Editing a nanobody against a DUF4357 domain-containing protein

The target was a DUF4357 domain-containing protein: MDDGPEKCRAGLFHLSGRGIEATGYEAADGSFVVCRESGFSMIEVASCPKKKLRAKLIAEGKVKNGVFTEDVSFTSKSGAAGCVLGASVDGVKAWK

The starting nanobody, numbered sequentially along its chain, was: QVQLVESGGGSVQAGGSLRLSCAASGTTVSDLTVGWFRQAPGKEREGVAALNTFFGSTYYADSVKGRFTVSLDNAKNTVYLQMNSLKPEDTALYYCAANRRRIGILLYEEFYDYWGQGTQVTVSA

Here is the predicted structure of the unmutated complex.
């Protein structure tokens, strides 16, 4: 079941912080999807737990110039928030 | 086409206040994310403040937090930058910028599609 573009337009979770505005939704399989065009921090703090994933997304072209070029699935809200913000955060509280 | 016109710049002594206006035309300002940028002589243009009208969020550069406030007047189709406790280092050409995107990096100038021509703010010691 693919909820992609319509889920990204309706009733979504929103993350704001560090100059970043991002949206995402909980997929049916329990993963968390960050929507295309969401911001992605270009500043990564030393405590960021997602440094390897951030580098991979950039290398794959899924993030360009601080913006997601496509919807990207994450295993959890916390992992998504940390990846997006480039920092250690309470991901459950970060998405509203 | 979206057009942005800044006004309200001028000269003021340190400690003073100014309010900049960004009047939008060609669209409703509530359809825009709006940012304020400034460029001091010999420096690169930097993001100062931003308002995401969709989520109601605001952002400020560390150098202006607590002194500058961004706000919206839908009736006048205008965004304001209230600048208080001004310092000589706030001297710059100030630009209003906008686009229609709801998400992204709001203090980054590459985020914005539409730009005003700027209004000068000069703060004397």
């Amino acid at each position: 079941m693919d909820d992609g573009p319509e889920k990204c337009r309706a009733g979504l979770f929103h993350l704001s912080g560090r100059g970043i505005e991002a949206t995402g939704y909980e997929a049916a399989d329990g993963s968390f999807v960050v929507c295309r065009e969401s911001g992605f921090s270009m500043i990564e703090v030393a405590s960021c737990p997602k440094k390897k994933l951030r580098a991979k997304l950039i290398a794959e072209g899924k993030v360009k110039n601080g913006v997601f070029t496509e919807d990207v699935s994450f295993t959890s809200k916390s992992g998504a928030a940390g990846c997006v913000l480039g920092a250690s955060v309470d991901g459950v509280k970060a998405w509203k | 086409q979206v057009q942005l016109v800044e006004s309200g710049g001028g000269s003021v002594q340190a400690g003073g206040s100014l309010r900049l206006s960004c009047a939008a035309s060609g669209t409703t300002v509530s359809d825009l994310t709006v940012g304020w940028f400034r460029q001091a002589p010999g420096k690169e243009r930097e993001g100062v403040a931003a308002l995401n009208t969709f989520f109601g969020s605001t952002y400020y550069a560390d150098s202006v937090k607590g002194r500058f406030t961004v706000s919206l007047d839908n009736a006048k189709n205008t965004v304001y930058l209230q600048m208080n406790s001004l310092k000589p280092e706030d001297t710059a050409l100030y630009y209003c910028a906008a686009n229609r995107r709801r998400i992204g990096i709001l203090l980054y100038e590459e985020f914005y599609d539409y730009w005003g021509q700027g209004t000068q703010v000069t703060v004397s010691a």

Every structure, gain, loss and tie described here was a computational estimate rather than a measurement.

Step 1. After L106Y, the binder showed a large loss in predicted affinity relative to the starting design, the first baseline. Leu106, in the binder's CDR3 loop, had rested against target Glu21 and shared a backbone hydrogen bond with target Gly19. With tyrosine there, no reliable binding pose emerged, perhaps because the ring was too bulky for a spot where the two backbones met. The edit was dropped.

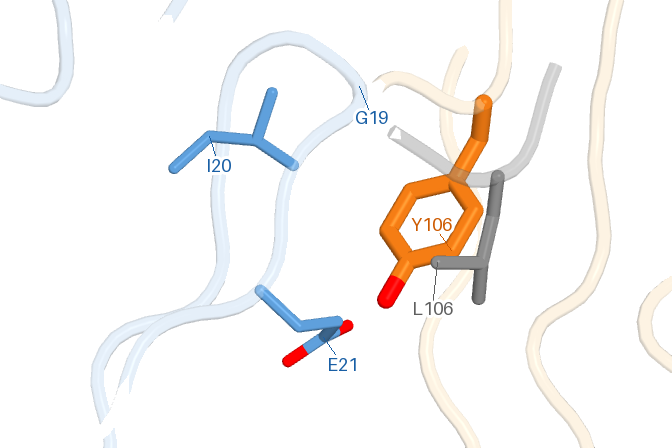
L106Y beside target Gly19, Ile20 and Glu21, with the old side chain in gray, the new one in orange and target residues in blue. Each close-up shows one of several predicted models, with close polar atoms joined by dashes; the text goes by what most predictions agree on, which may be fewer bonds.

Step 2. The modelled interaction of the N52D, F55Y and Y59T variant lost much of its strength, and the baseline stayed. In the binder's CDR2 loop, Asn52 had touched target Glu21 and Phe55 had leaned on target His14. Binder Tyr59 had hydrogen-bonded to Glu21 and to the target backbone at Gly17 and Ile20. The variant could not be placed with confidence. Aspartate may have repelled Glu21, but the three effects could not be separated.

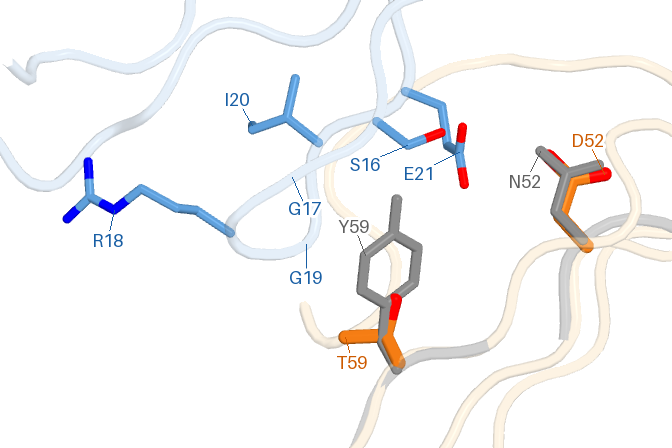
Y59T and N52D laid onto the earlier design's pose, near target Ser16 through Glu21.

Step 3. When Y59R was applied alone, predicted binding fell steeply. Besides making hydrogen bonds, binder Tyr59 had lain against target Gly17, Gly19 and Glu21. Arginine offered a charge complementary to that glutamate, yet gave no dependable pose and was discarded. A long, flexible side chain may have fitted this glycine-rich turn poorly.

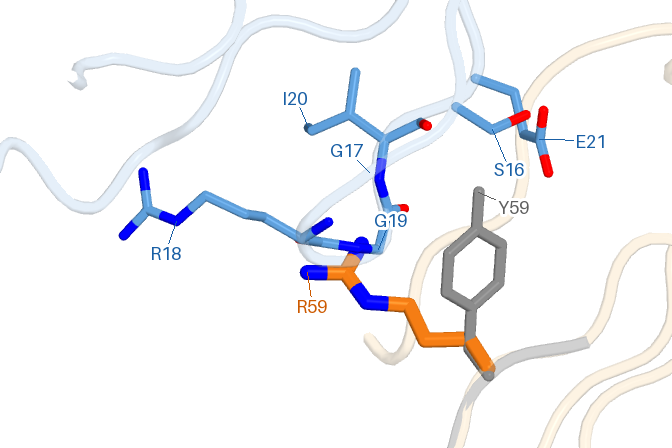
Y59R laid onto the earlier design's pose, near target Gly17, Gly19 and Glu21.

Step 4. The binder was altered by R102S, and its computed grip loosened greatly. Arg102 in CDR3 had only grazed target Glu21, so direct contacts did not explain why the serine variant lacked a convincing pose. The arginine may have supported the loop's shape or attracted acidic target residues from a distance. It stayed in place.

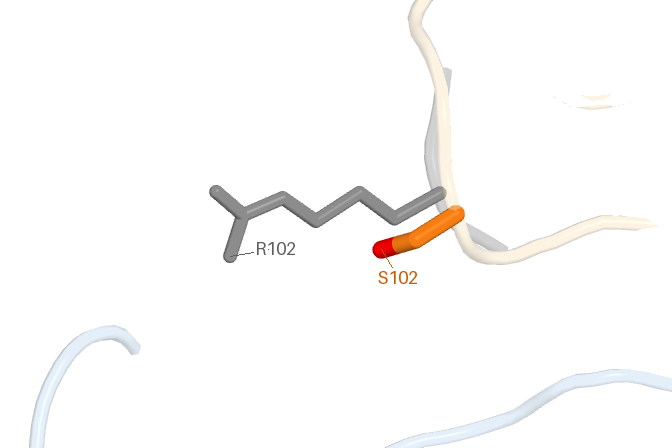
R102S, with no target residue close enough to be drawn.

Step 5. The Y59K, L106N and Y108M variant was predicted to bind far more weakly than the baseline and was set aside. The edits removed binder Tyr59's hydrogen-bonding side chain, put a polar group where binder Leu106 had met target Glu21, and replaced the Tyr108 ring that had touched target Met42. No trustworthy pose remained, and no single edit could be blamed.

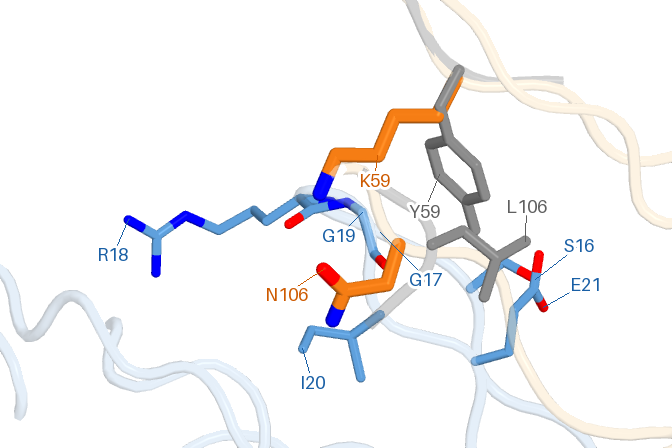
Y59K and L106N laid onto the earlier design's pose, near target Ser16 through Glu21.

Step 6. Against the target, the Y59N and I103V form performed better in the predictions and became the baseline. Binder Asn59 hydrogen-bonded to target Ser16 and Glu21 and to the backbone of Gly17 and Gly19, so its short amide seemed well suited to the turn. Binder Val103 kept isoleucine's contacts with target Glu21, Ala22, Glu37 and Ser38, while binder Phe55 newly reached target Thr23. Either edit could have contributed.

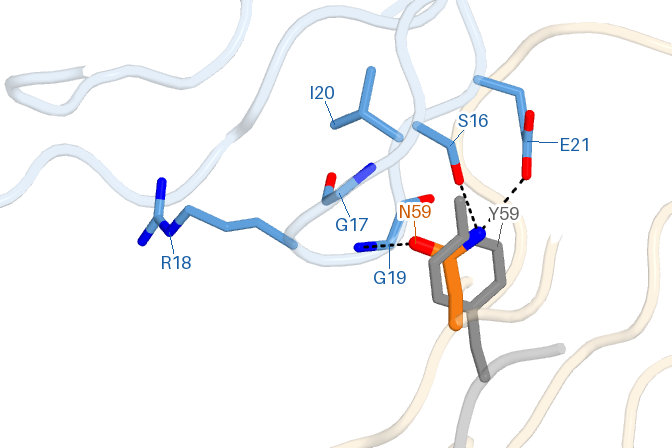
Y59N beside target Ser16, Gly17, Gly19 and Glu21.

Step 7. After L106I, the binder showed a gain in predicted affinity, and the edit was carried forward. Ile106 preserved the backbone bond to target Gly19 and the contact with Glu21, and added packing against target Ile20. Its neighbour Leu107 also gained a backbone hydrogen bond to Gly19. Isoleucine branches closer to the backbone than leucine and favors extended conformations, which may have helped CDR3 lie along the target.

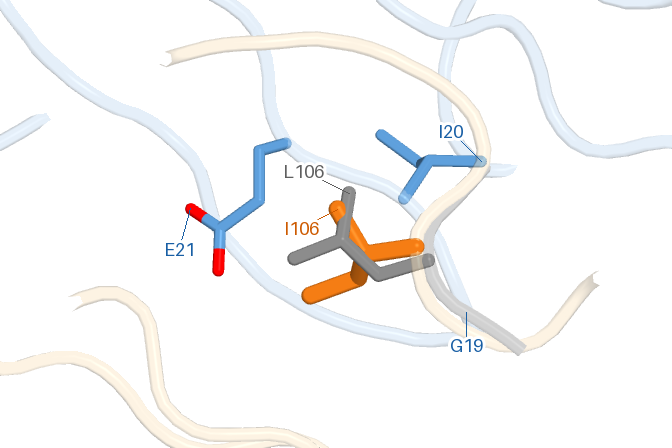
L106I beside target Gly19, Ile20 and Glu21.

Step 8. The interaction made by the I105R variant kept about the baseline's computed strength, so the edit was not adopted. Binder Ile105 had touched target Met42 and Gly66, whereas arginine lay against Gly66 and Val67. CDR2 picked up contacts with target Ser16, Ile20 and Glu21, but binder Tyr108 lost Met42. These gains and losses may have cancelled.

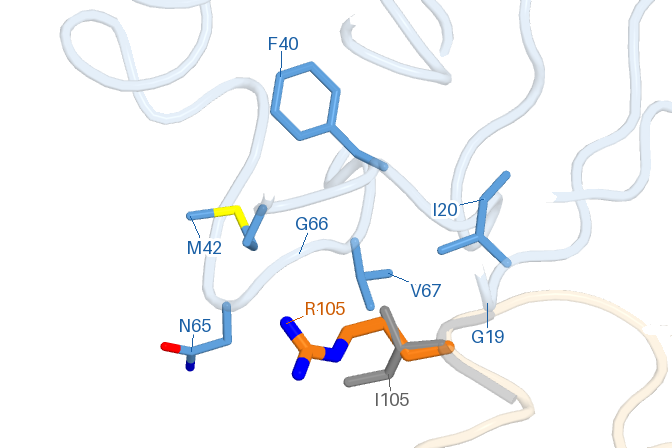
I105R beside target Met42, Gly66 and Val67.

Step 9. When I105L, I106G and L107W were applied together, predicted binding dropped sharply, and the baseline stood. This stretch of CDR3 had packed against target Met42, Gly66, Ile20 and Glu21 and held target Gly19 through backbone hydrogen bonds. The variant had no credible pose. Glycine's flexibility or tryptophan's bulk could have upset the pairing, though neither was tested alone.

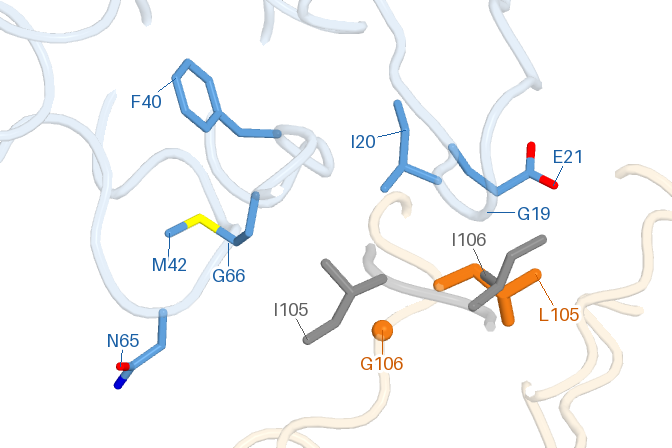
I105L and I106G beside target Gly19, Ile20, Glu21, Met42 and Gly66.

Step 10. The binder was altered by R102K, which loosened its modelled grip. Arg102 had brushed target Glu6 and Glu21, while lysine brushed only Glu21. Further along the loop, Ile106 lost its packing against target Ile20, and Leu107 its backbone bond to target Gly19. Positive charge alone was apparently insufficient, and arginine's broader tip may have helped organize CDR3. Arginine was retained.

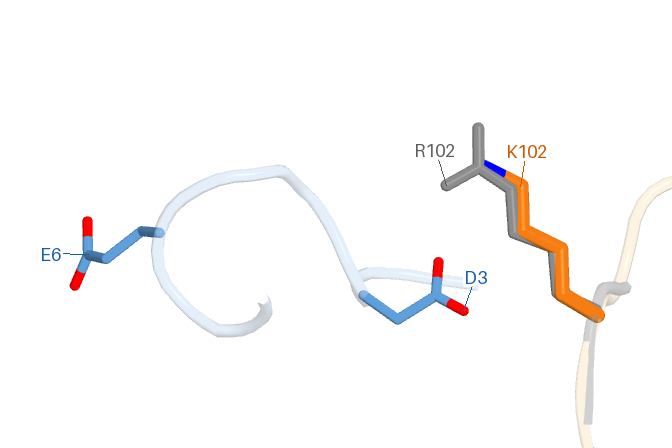
R102K with target Asp3 and Glu6.

Step 11. The N59Y variant was expected to bind far more weakly than the baseline, and was rejected. In that baseline, binder Asn59 hydrogen-bonded to target Ser16 and the backbone of Arg18 and Gly19. The restored tyrosine bonded to Ser16, Glu21 and the Ile20 backbone and packed broadly, but binder Ile106 lost contact with target Ile20. The larger ring may have shifted how the loops sat, although the contacts hardly explained so large a loss.

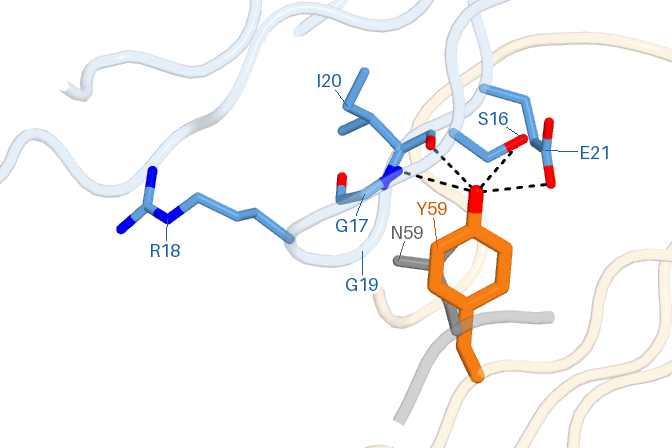
N59Y beside target Ser16 through Glu21.

Step 12. The T33A, N59H and I105R form performed better against the target in the predictions, and all three edits entered the baseline. Binder His59 hydrogen-bonded to target Ser16, Glu21 and the Gly19 backbone while packing across the turn, plausibly combining polar bonding with a compact ring. Binder Arg105 touched target Ile20 and Gly66, and binder Tyr108 moved from target Met42 to Gly19. Position 33, in CDR1, made no lasting target contact before or after. The gain could not be assigned to one edit.

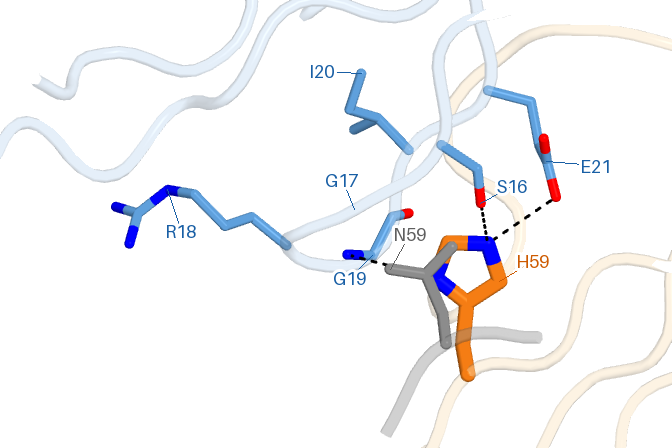
N59H beside target Ser16, Gly17, Gly19, Ile20 and Glu21.

Step 13. After Y108S, the binder gained predicted affinity, giving a new baseline. Tyr108 had rested on target Gly19, whereas serine made no persistent contact. Binder Arg105 now reached target Met42 and binder Ile106 packed against Gly19, although Leu107 gave up its backbone bond there. Removing the ring may have let the neighbouring CDR3 residues settle more comfortably.

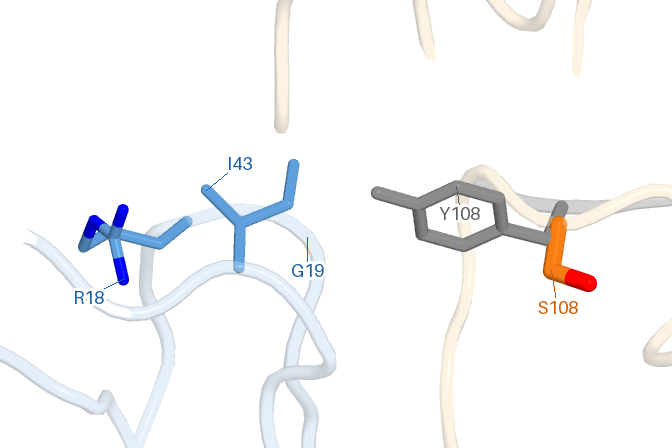
Y108S with target Arg18, Gly19 and Ile43.

Step 14. The modelled interaction of the S57H and G104H variant lost a great deal of strength, and neither edit was kept. Both binder positions had hydrogen-bonded to target Glu21, Ser57 from CDR2 and Gly104 through the CDR3 backbone. With histidines replacing these small residues, the pose became uncertain, possibly from crowding around the glutamate.

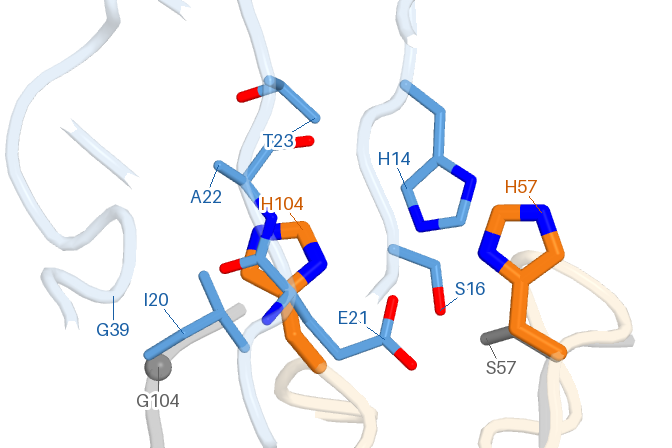
G104H and S57H laid onto the earlier design's pose, near target His14, Ser16, Glu21 and Gly39.

Step 15. When R105I was applied, predicted binding went down, so arginine stayed. Binder Arg105 had spanned target Met42 and Gly66, but isoleucine reached only Gly66. The two residues had tied in step 8, where isoleucine still touched Met42. Arginine's longer reach therefore seemed to matter only once other binder positions had changed.

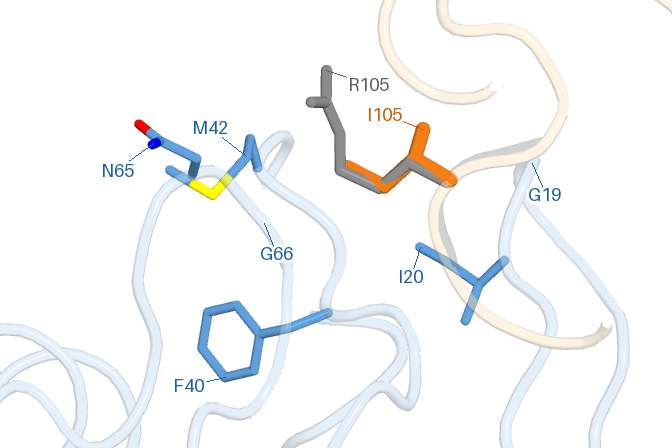
R105I beside target Ile20, Met42 and Gly66.

Step 16. The binder was altered by G104K, and its computed grip became far looser. Gly104 had paired its backbone with that of target Glu21, and the lysine variant found no reliable pose. Glycine permits close approaches and backbone angles that other residues resist, and either property could have mattered here. The baseline was unchanged.

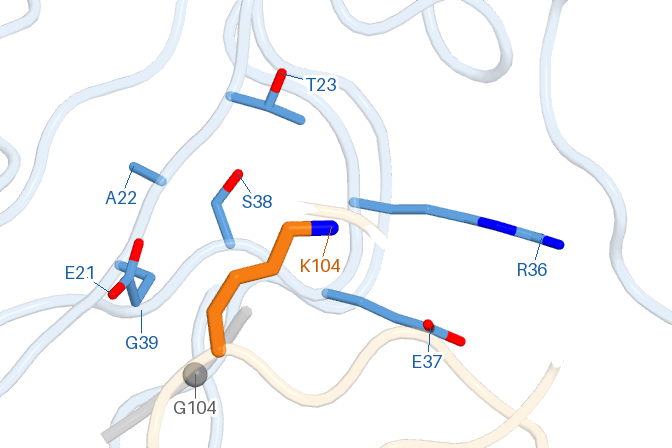
G104K beside target Glu21, Ala22, Glu37 and Ser38.

Step 17. The G104F variant was predicted to bind much more weakly than the baseline and was discarded. Binder Phe104 kept the backbone bond to target Glu21 and packed against Glu21, Glu37 and Ser38. Binder Asn52, Arg105 and Phe111 even gained interactions with target Glu21, Ile20 and Val67, respectively. The contacts did not account for the loss, which may have reflected strain in the loop.

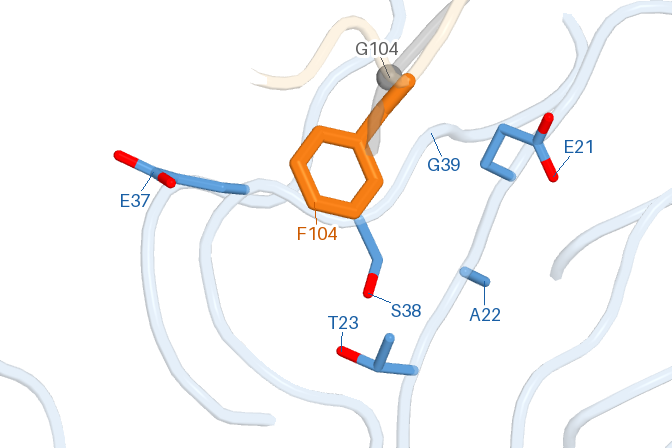
G104F beside target Glu21, Ala22, Glu37 and Ser38.

Step 18. Against the target, the F55Q, S57H and G104F form performed far worse than the baseline in the predictions. Binder Phe55 had covered target His14 and Thr23, while Ser57 and Gly104 had bonded to target Glu21. The variant could not be positioned reliably and was dropped. Since G104F had been damaging alone, the result said little about the CDR2 edits.

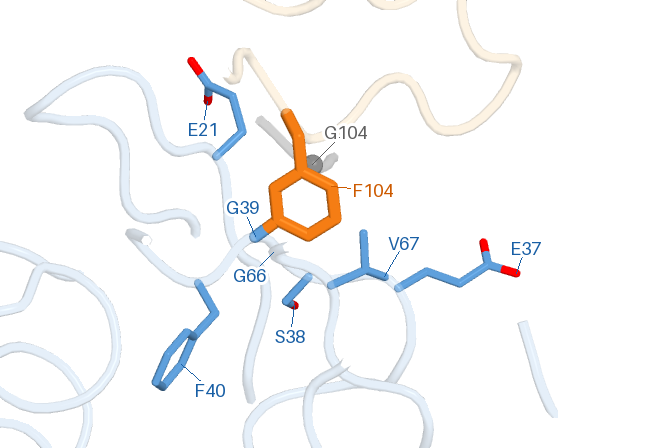
G104F with target Glu21, Glu37, Ser38, Phe40 and Val67.

The best design overall came from step 13. It carried T33A, Y59H, I103V, I105R, L106I and Y108S, had a confidently modelled interface, and was predicted to bind far better than the start.

Its sequence was: QVQLVESGGGSVQAGGSLRLSCAASGTTVSDLAVGWFRQAPGKEREGVAALNTFFGSTHYADSVKGRFTVSLDNAKNTVYLQMNSLKPEDTALYYCAANRRRVGRILSEEFYDYWGQGTQVTVSA

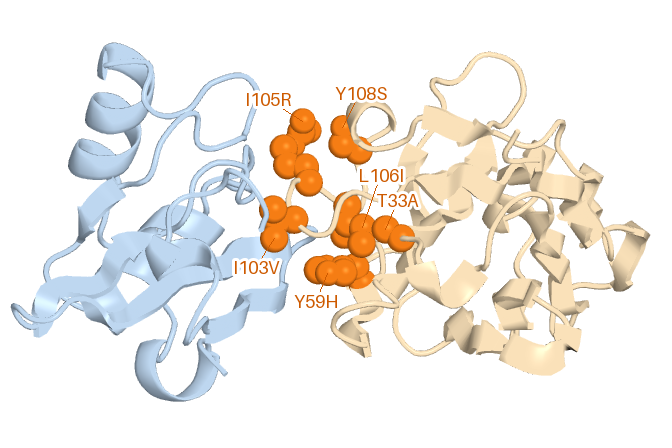
The whole final complex, with the target in pale blue, the binder in pale orange and side chains that differ from the start as orange spheres.

The predictions favored a binder that held the target's Ser16 to Glu21 segment with both CDR2 and CDR3. In CDR2, they preferred a compact hydrogen-bonding residue at position 59, histidine or asparagine, over tyrosine or arginine. Binder Asn52 and Ser57 met target Glu21, and the aromatic Phe55 covered target His14 and Thr23, though none of those three binder positions was edited alone.

In CDR3, the favored pattern was glycine at 104 and isoleucine at 106, pairing with the target backbone at Glu21 and Gly19. A branched hydrophobic residue fitted at 103, and arginine at 105 reached target Met42 and Gly66, with a benefit that depended on the surrounding sequence. Small serine beat tyrosine at 108, and Arg102 was worth keeping despite its faint contact. The changes to avoid, by these predictions, were adding a bulky side chain at 104, putting tyrosine at 106, placing a long basic residue at 59, and replacing Arg102, even with lysine.